# Shaping a minibinder against bactofilin

A phenylalanine sits on a loop just beyond a short, greasy helix in bactofilin, a cytoskeletal protein, here from Bacillaceae. Our 85-residue helical minibinder is modelled against that helix, that loop and the neighbouring strands. All structures and changes in binding here come from computer prediction, with nothing measured at the bench.

Target: MNLRGNASAYDFHLRGAAHVDGDVTGGTIHGYGEMKVFRDCEADVFSVKGAVEVGGTLNAEQVELYLHFADSRIAEIGGKTIQVKRSKALSILHFLKRFAPDSAKLKVETIEGNGIYLEHTDAKIVRGDRIIIGPGCNIDLVEYHTSFHQDEKATVKAKRRS

Starting binder: DKLLDKNFDILIDFGEKRGNKSMANYFKKVRKEIASNPKEREVAAPVLAAIVVLLLDEDDDEISEEDYEKIEKKVEKKVEKIEKQ

Structure prediction before any mutation:
């Protein structure tokens, strides 16, 4: 699906590749595949398995991103609950050695939310109330209010309690 | 060998039917690149079998960490045995 301009619907159910050259607004966005939004994406629920590019801000009450087979790049993520997880199938593929996927990472400038769980994410700033940084992450700065936990296989350069 | 090719077909079809082009293309590429390497095909067999199990069980829900660890350990043992041959 290729759209020049904005897309708006109560329910988006994506299977395959979708390119929107403007904004996306929806109630529920469920996807399995590749989604590219040139500007902003706003929803109540954003749940995508695959690879996502958002040029501006992805903003939803609930953000779930399951990383599959390609990198995702989102400038900013905002939400109440944010979960970024790497597919367990992808982890098993590492036994293929030279064919193991090089990356299925999320690259983002800023993530802001209440509850945040990240895996395999490179970010400059992660800001929220309760933050868990899982394996494979490289975060420059974490700012948290209530709690912060970091996996042994994650890198966080700086943290601040606010 | 015959089971490995069947599992490639299953995973490619799963990706295409779900609209996950990146997944389908990845498995097409792997199939092509290991086609002439018997050792790599032998290692790929248990790996792809495990992925088929994981995908059939977690289409909408995630598998438990305990069940995943059991699958991962089985794959690891099989791969180690093959690599020692």
């Amino acid at each position: 699906m290729n759209l020049r301009g904005n897309a708006s619907a109560y329910d988006f159910h994506l299977r395959g590749a979708a390119h929107v050259d403007g904004d996306v607004t929806g109630g529920t966005i469920h996807g399995y595949g590749e989604m590219k939004v040139f500007r902003d994406c706003e929803a109540d629920v954003f749940s995508v398995k695959g690879a996502v590019e958002v040029g501006g801000t992805l903003n939803a009450e609930q953000v779930e991103l399951y990383l599959h087979f390609a990198d995702s790049r989102i400038a900013e993520i905002g939400g109440k609950t944010i979960q970024v997880k790497r597919s367990k199938a992808l982890s098993i593929l590492h036994f293929l050695k030279r064919f193991a996927p090089d990356s299925a990472k999320l690259k983002v400038e800023t993530i802001e939310g209440n509850g945040i769980y990240l895996e395999h994410t490179d970010a400059k700033i992660v800001r929220g109330d309760r933050i868990i940084i899982g394996p494979g992450c490289n975060i420059d700065l974490v700012e948290y209010h209530t709690s912060f936990h970091q996996d042994e296989k994650a890198t966080v350069k700086a943290k601040r309690r606010s | 060998d015959k089971l490995l090719d069947k599992n490639f077909d299953i995973l490619i079809d799963f990706g295409e039917k779900r609209g996950n082009k990146s997944m389908a293309n990845y498995f097409k590429k792997v199939r092509k690149e290991i086609a002439s390497n018997p050792k790599e095909r032998e290692v790929a067999a248990p790996v792809l079998a495990a992925i088929v199990v994981l995908l059939l069980d977690e289409d909408d829900d995630e598998i438990s960490e305990e069940d995943y660890e059991k699958i991962e350990k089985k794959v690891e043992k099989k791969v180690e045995k093959i690599e020692k041959q």

Binder helix 2 lies against target F69, L93 and that loop phenylalanine, F99, while helices 3 and 4 meet target I92, F95 and L96. Each candidate makes substitutions in the parent, the best binder so far.

## E83L

Binder E83, in helix 4, forms a salt bridge with target K97. How does E83L look for predicted binding? Unremarkable, with binding about the same, so the parent stays. Leucine only grazes K97, which suggests that this charge pair contributes little.

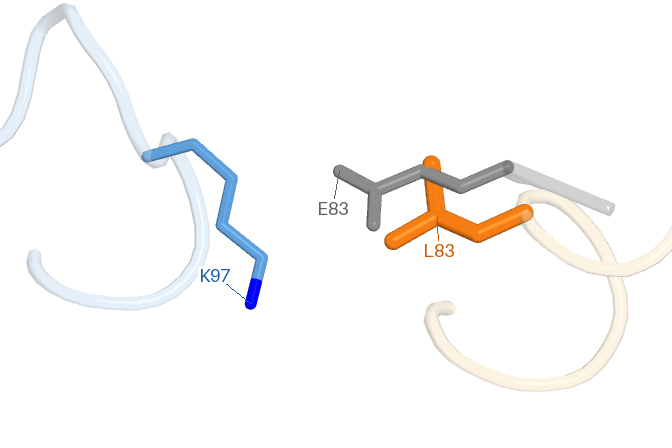
E83L beside target K97, with the old side chain gray, the new one orange and target residues blue. Throughout, dashed lines are the polar contacts of just the one model drawn; the text counts only contacts that most of the models share.

## N20M and E33K

Binder N20, in the loop before helix 2, rests on target Y32, and E33, within that helix, on target F99. Would you call this pair affinity-enhancing, affinity-reducing or neutral? Strongly affinity-reducing, by prediction, and we discard it.

M20 adds target G16 and G33, and K33 still touches F99, but binder Y26 loses its hydrogen bond to the F99 backbone and its contact with target P101. Perhaps the charge reversal unsettles this loop, which carries basic K97 and R98, though either substitution could be responsible.

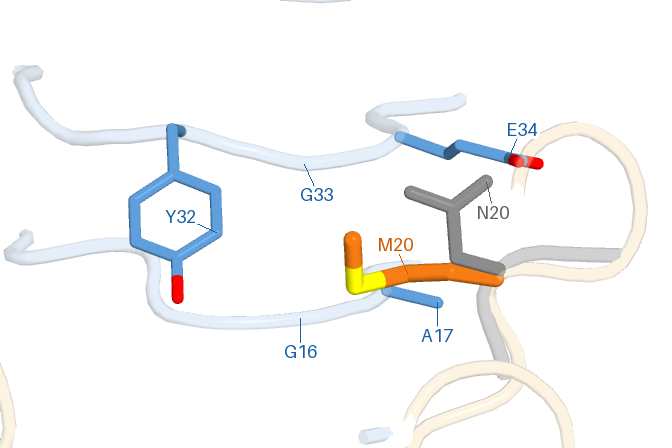
N20M with target G16, A17, Y32, G33 and E34.

## N20M and D59E

Again N20 gives up its place on target Y32 to methionine, now alongside a change at D59, a binder loop residue with no lasting target contact. Is this candidate predicted to bind more tightly than the parent? Yes, and it becomes the new parent.

M20 spreads over target Y32, G33 and H68, while the longer acid, E59, reaches target R15 for a salt bridge. Either could help. Since methionine is tolerated here, E33K becomes the likelier culprit in the previous candidate.

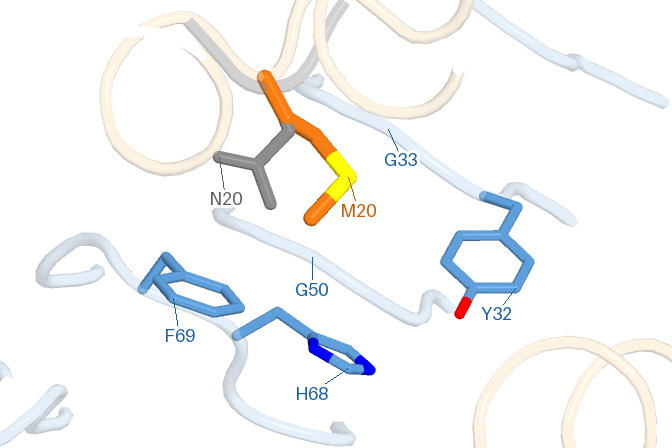
N20M among target Y32, G33, G50, H68 and F69.

## R18S and V30L

Binder R18, in helix 1, sits near the like charge of target R15, and V30, in helix 2, touches target F99. Is predicted binding better after these substitutions, or not? Not better, just about level, so neither is kept.

S18 removes the charge and makes a backbone hydrogen bond with target G16, and L30 reaches target L96 as well as F99. Both look sensible, and the contacts do not explain why nothing is gained.

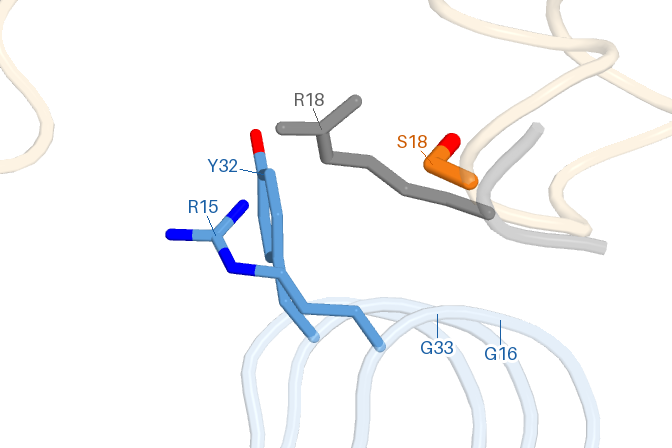
R18S near target R15, G16, Y32 and G33.

## G19E and M23K

Binder G19, in the loop, brushes target G16, A17 and E34, while M23, in helix 2, lies on target F69. What is the outlook for this pair? Poor: predicted binding deteriorates, and the parent stands.

E19 only skims A17, K23 stays on F69, and binder M20 loses target H68. A charged lysine may suit the aromatic ring less than methionine does, or the loop may need glycine's flexibility.

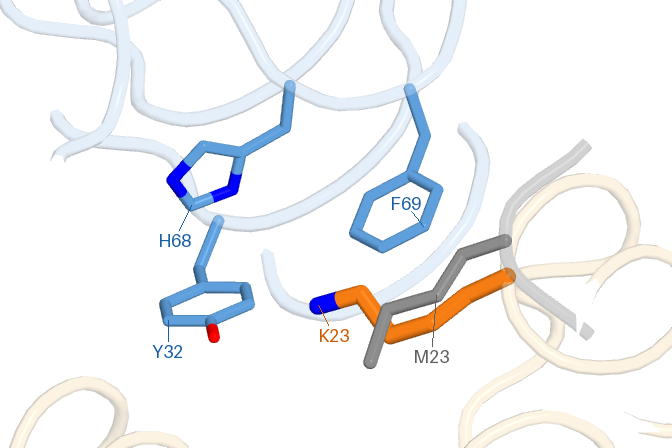
M23K with target Y32, H68 and F69.

## V30L and I51A

Binder V30 touches target F99, and I51, in helix 3, sits against target A89, I92 and L93. Does this pair enhance affinity, reduce it or leave it alone? The prediction is affinity-enhancing, and both substitutions pass into the parent.

L30 again covers L96 and F99. A51 hardly reaches its old partners, but binder L54 now meets target K88 and A89, and binder L55 meets A89. A smaller side chain may let helix 3 settle closer. V30L brought no gain alongside R18S, which points toward I51A or the combination without isolating either.

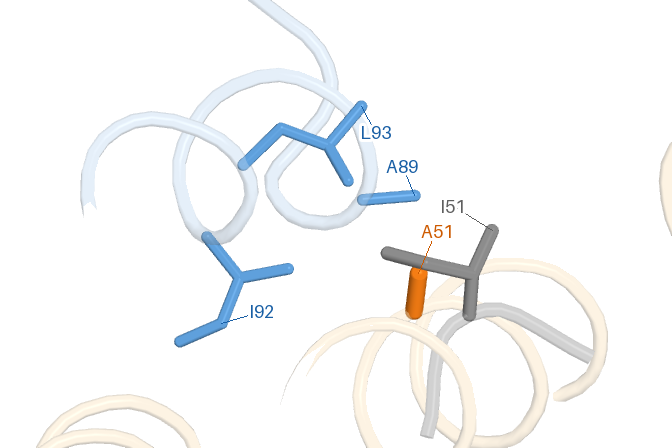
I51A facing target A89, I92 and L93.

## V43A and E62M

Binder V43, in helix 3, grazes target F95 and L96. Loop residue E62 lies against target Y66, hydrogen-bonds to it and pairs with target K85. Should we expect tighter binding from this candidate? No, predicted binding is essentially unchanged, and we keep the parent.

Neither new residue holds a steady target contact. The lost interactions may be peripheral, or offset by new ones such as binder S22 on target A70.

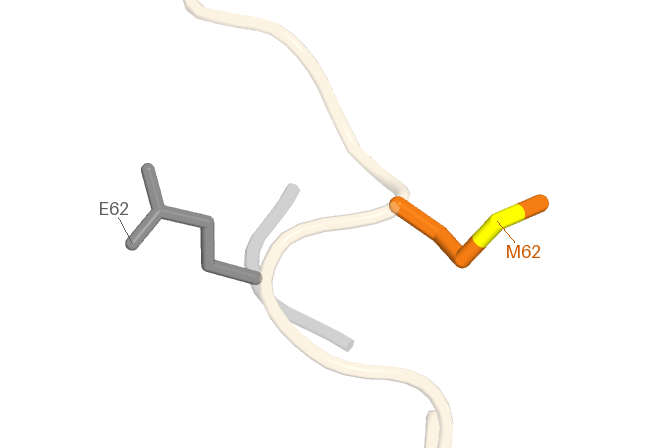
E62M, with no target residue close enough to draw.

## R18S and K29R

Binder R18 remains near target R15 and now has a backbone hydrogen bond to target G16. K29, in helix 2, makes no regular target contact. Is modelled binding better this time, or not? It is about the same, so the parent remains.

S18 keeps the backbone bond, which needs no particular side chain, and R29 finds no partner. Two neutral results with R18S suggest that the nearby like charges cost little.

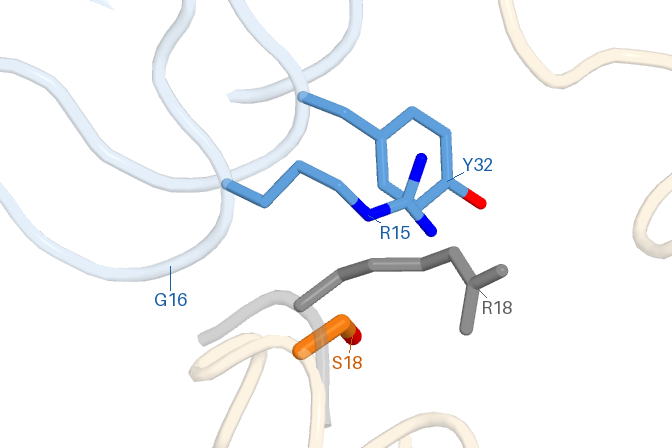
R18S beside target R15, G16 and Y32.

## M23W and E72M

Binder M23 rests on target F69, and E72, in helix 4, on target I92 and F95. How does this pair look for binding? Unfavorable: the model expects it to weaken, and we drop both.

W23 and M72 keep the same partners, so extra hydrophobicity is no guarantee of improvement. Binder M20 loses target H68, as it did in the M23K candidate. Position 23 may need methionine's particular fit, although neither replacement is tested alone.

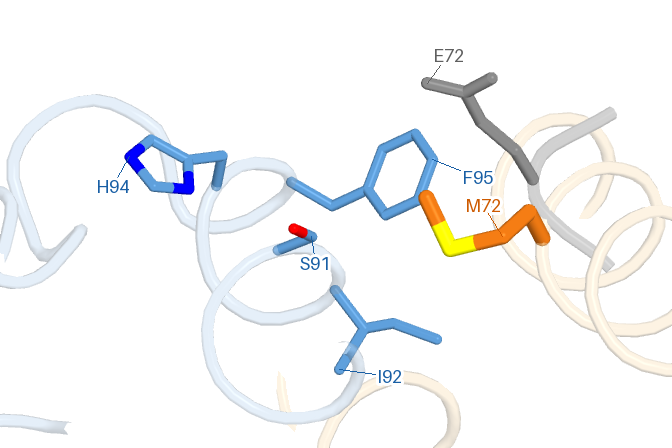
E72M near target S91, I92, H94 and F95.

## G19P and E83D

Binder G19 lightly touches target G16 and E34, and E83 pairs with target K97. Where does this candidate belong: enhancing, reducing or neutral? It is predicted to reduce affinity and is set aside.

P19 presses on target G16 and A17, D83 keeps the salt bridge, and binder Y26 loses target L93. Since position 83 tolerated even leucine, suspicion falls on proline, whose ring restricts the backbone. Both replacements of G19 accompany losses, consistent with a loop that favors glycine.

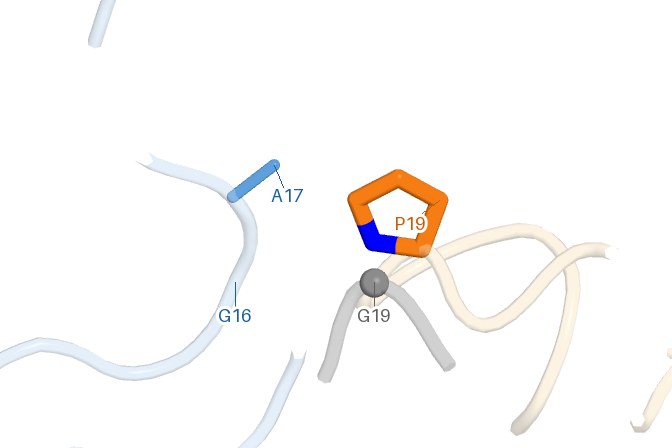
G19P against target G16 and A17.

## L55I

Binder L55, in helix 3, touches target A89. Does its isomer give tighter predicted binding than the parent? Yes, it does, and L55I is carried forward.

I55 keeps A89, adds target F69 and makes a backbone hydrogen bond to target Y32, although binder E58 loses its bonds to target K49 and S87. This lone substitution earns the credit, probably because its different branching brings the helix into contact with F69.

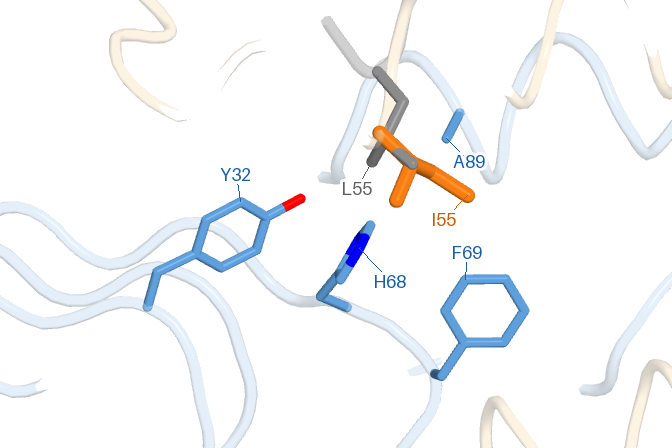
L55I among target Y32, H68, F69 and A89.

## I55F and E76L

Binder I55 touches target F69 and A89 and bonds to Y32, while E76, in helix 4, lies on target F95. Is binding predicted to be better with these two, or not? Not better; it holds roughly steady, and the parent is retained.

F55 keeps F69 and A89 and adds target H68, but loses the hydrogen bond. L76 stays on F95. Reaching F69 may matter more than the bond does.

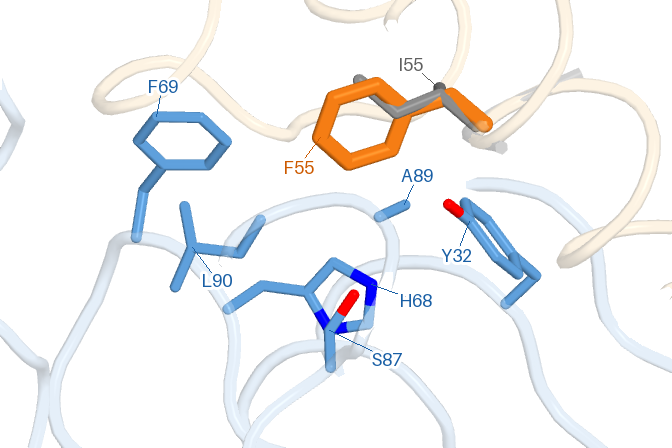
I55F with target Y32, H68, F69, S87, A89 and L90.

## E40Y and D60H

Binder E40, in helix 3, forms a salt bridge with target R98 and touches F99. Loop residue D60 has no persistent target contact. What are the prospects here? Poor, with weaker predicted binding, so neither is adopted.

Y40 touches both target residues and hydrogen-bonds to R98, but cannot supply a countercharge. H60 finds no partner. Losing the salt bridge is a plausible cause, as is removing two acids from the binder of a site rich in lysine and arginine.

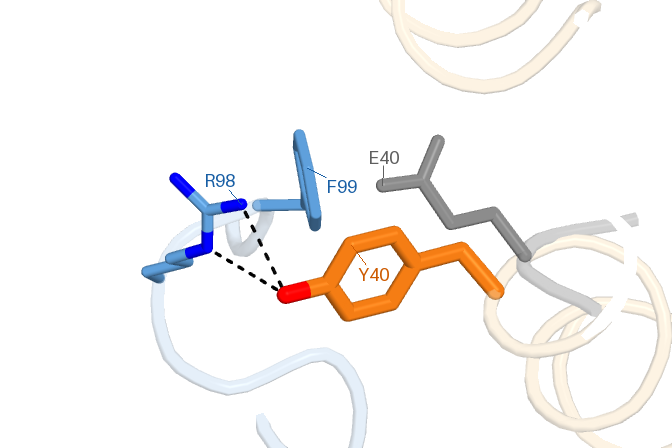
E40Y beside target R98 and F99.

## M20Y and V47I

Binder M20 covers target Y32, G33 and H68, and V47, in helix 3, meets target L93 and L96. How would you classify these enlargements: enhancing, reducing or neutral? Affinity-neutral in the model, leaving the parent in place.

Y20 adds target E34 and hydrogen bonds to H68, while I47 adds target I92 and F95. There appears to be room for both, but the richer contacts do not account for the flat result.

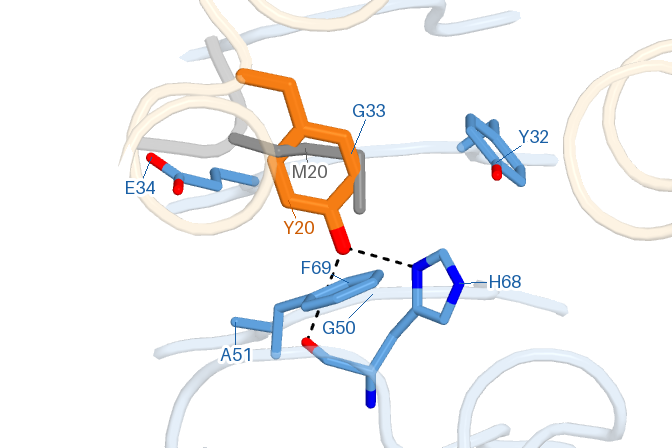
M20Y with target Y32, G33, E34, G50, A51, H68 and F69.

## Y26L and V43I

Binder Y26, in helix 2, touches target F69, L93, A100 and P101 and hydrogen-bonds to the F99 backbone. V43 just brushes target L96. Is this candidate expected to bind more tightly? No; predicted binding is weaker, and we keep the parent.

L26 touches only F99, while I43 remains at the fringe, skimming target F95 and L96. Losing tyrosine's broad ring and hydroxyl is the likelier cause, though the substitutions are not separated.

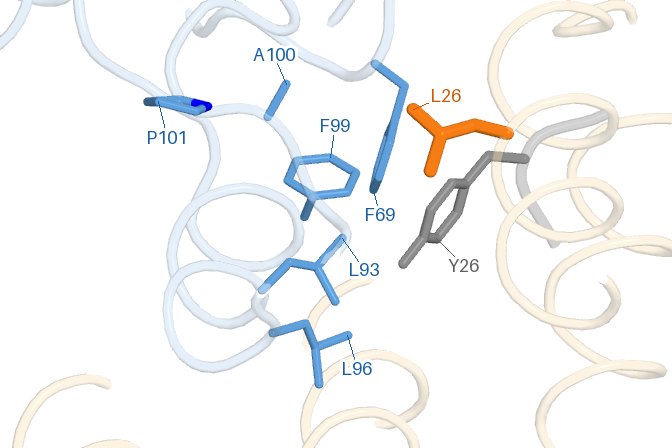
Y26L among target F69, L93, L96, F99, A100 and P101.

## What this target wants

The best design carries N20M, V30L, I51A, L55I and D59E. Its modelled interface is confident, and its predicted binding is far better than the starting binder's.

Final binder: DKLLDKNFDILIDFGEKRGMKSMANYFKKLRKEIASNPKEREVAAPVLAAAVVLILDEEDDEISEEDYEKIEKKVEKKVEKIEKQ

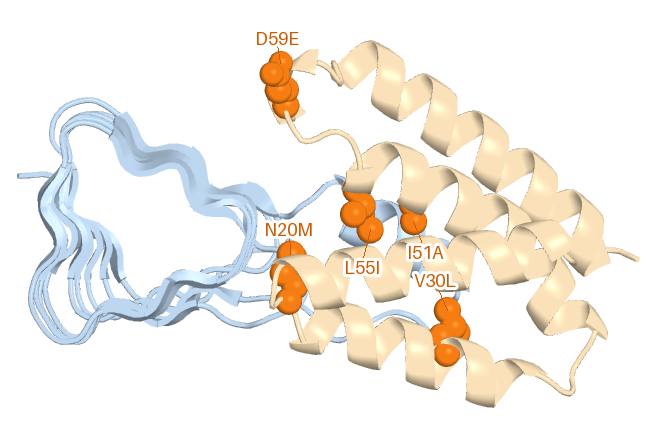
The final complex, with the target pale blue, the binder pale orange and side chains that differ from the start as orange spheres.

The predictions favor a close hydrophobic fit over target F69, F99 and the helix from A89 to L96. In binder helix 2, that means methionine at 23, tyrosine at 26, phenylalanine at 27 and leucine at 30. In helix 3, they favor small alanine at 51, leucine at 54 and a side chain at 55 that reaches F69, with isoleucine the best-isolated gain. Methionine or tyrosine at binder position 20 covers target Y32 and H68, while binder Y68, E72, V75 and E76 line the target helix.

Around the rim, the predictions favor keeping acids: binder E33 and E40 by the target's R98–F99 loop, and an acid near target R15, supplied in the final model by E58 rather than E59. The salt bridges from binder positions 62 and 83 appear dispensable.

They argue against lysine at binder position 33, against replacing G19, M23, Y26 or E40, and against adding bulk merely to make more contacts. Those warnings all come from paired substitutions, so each remains an inference.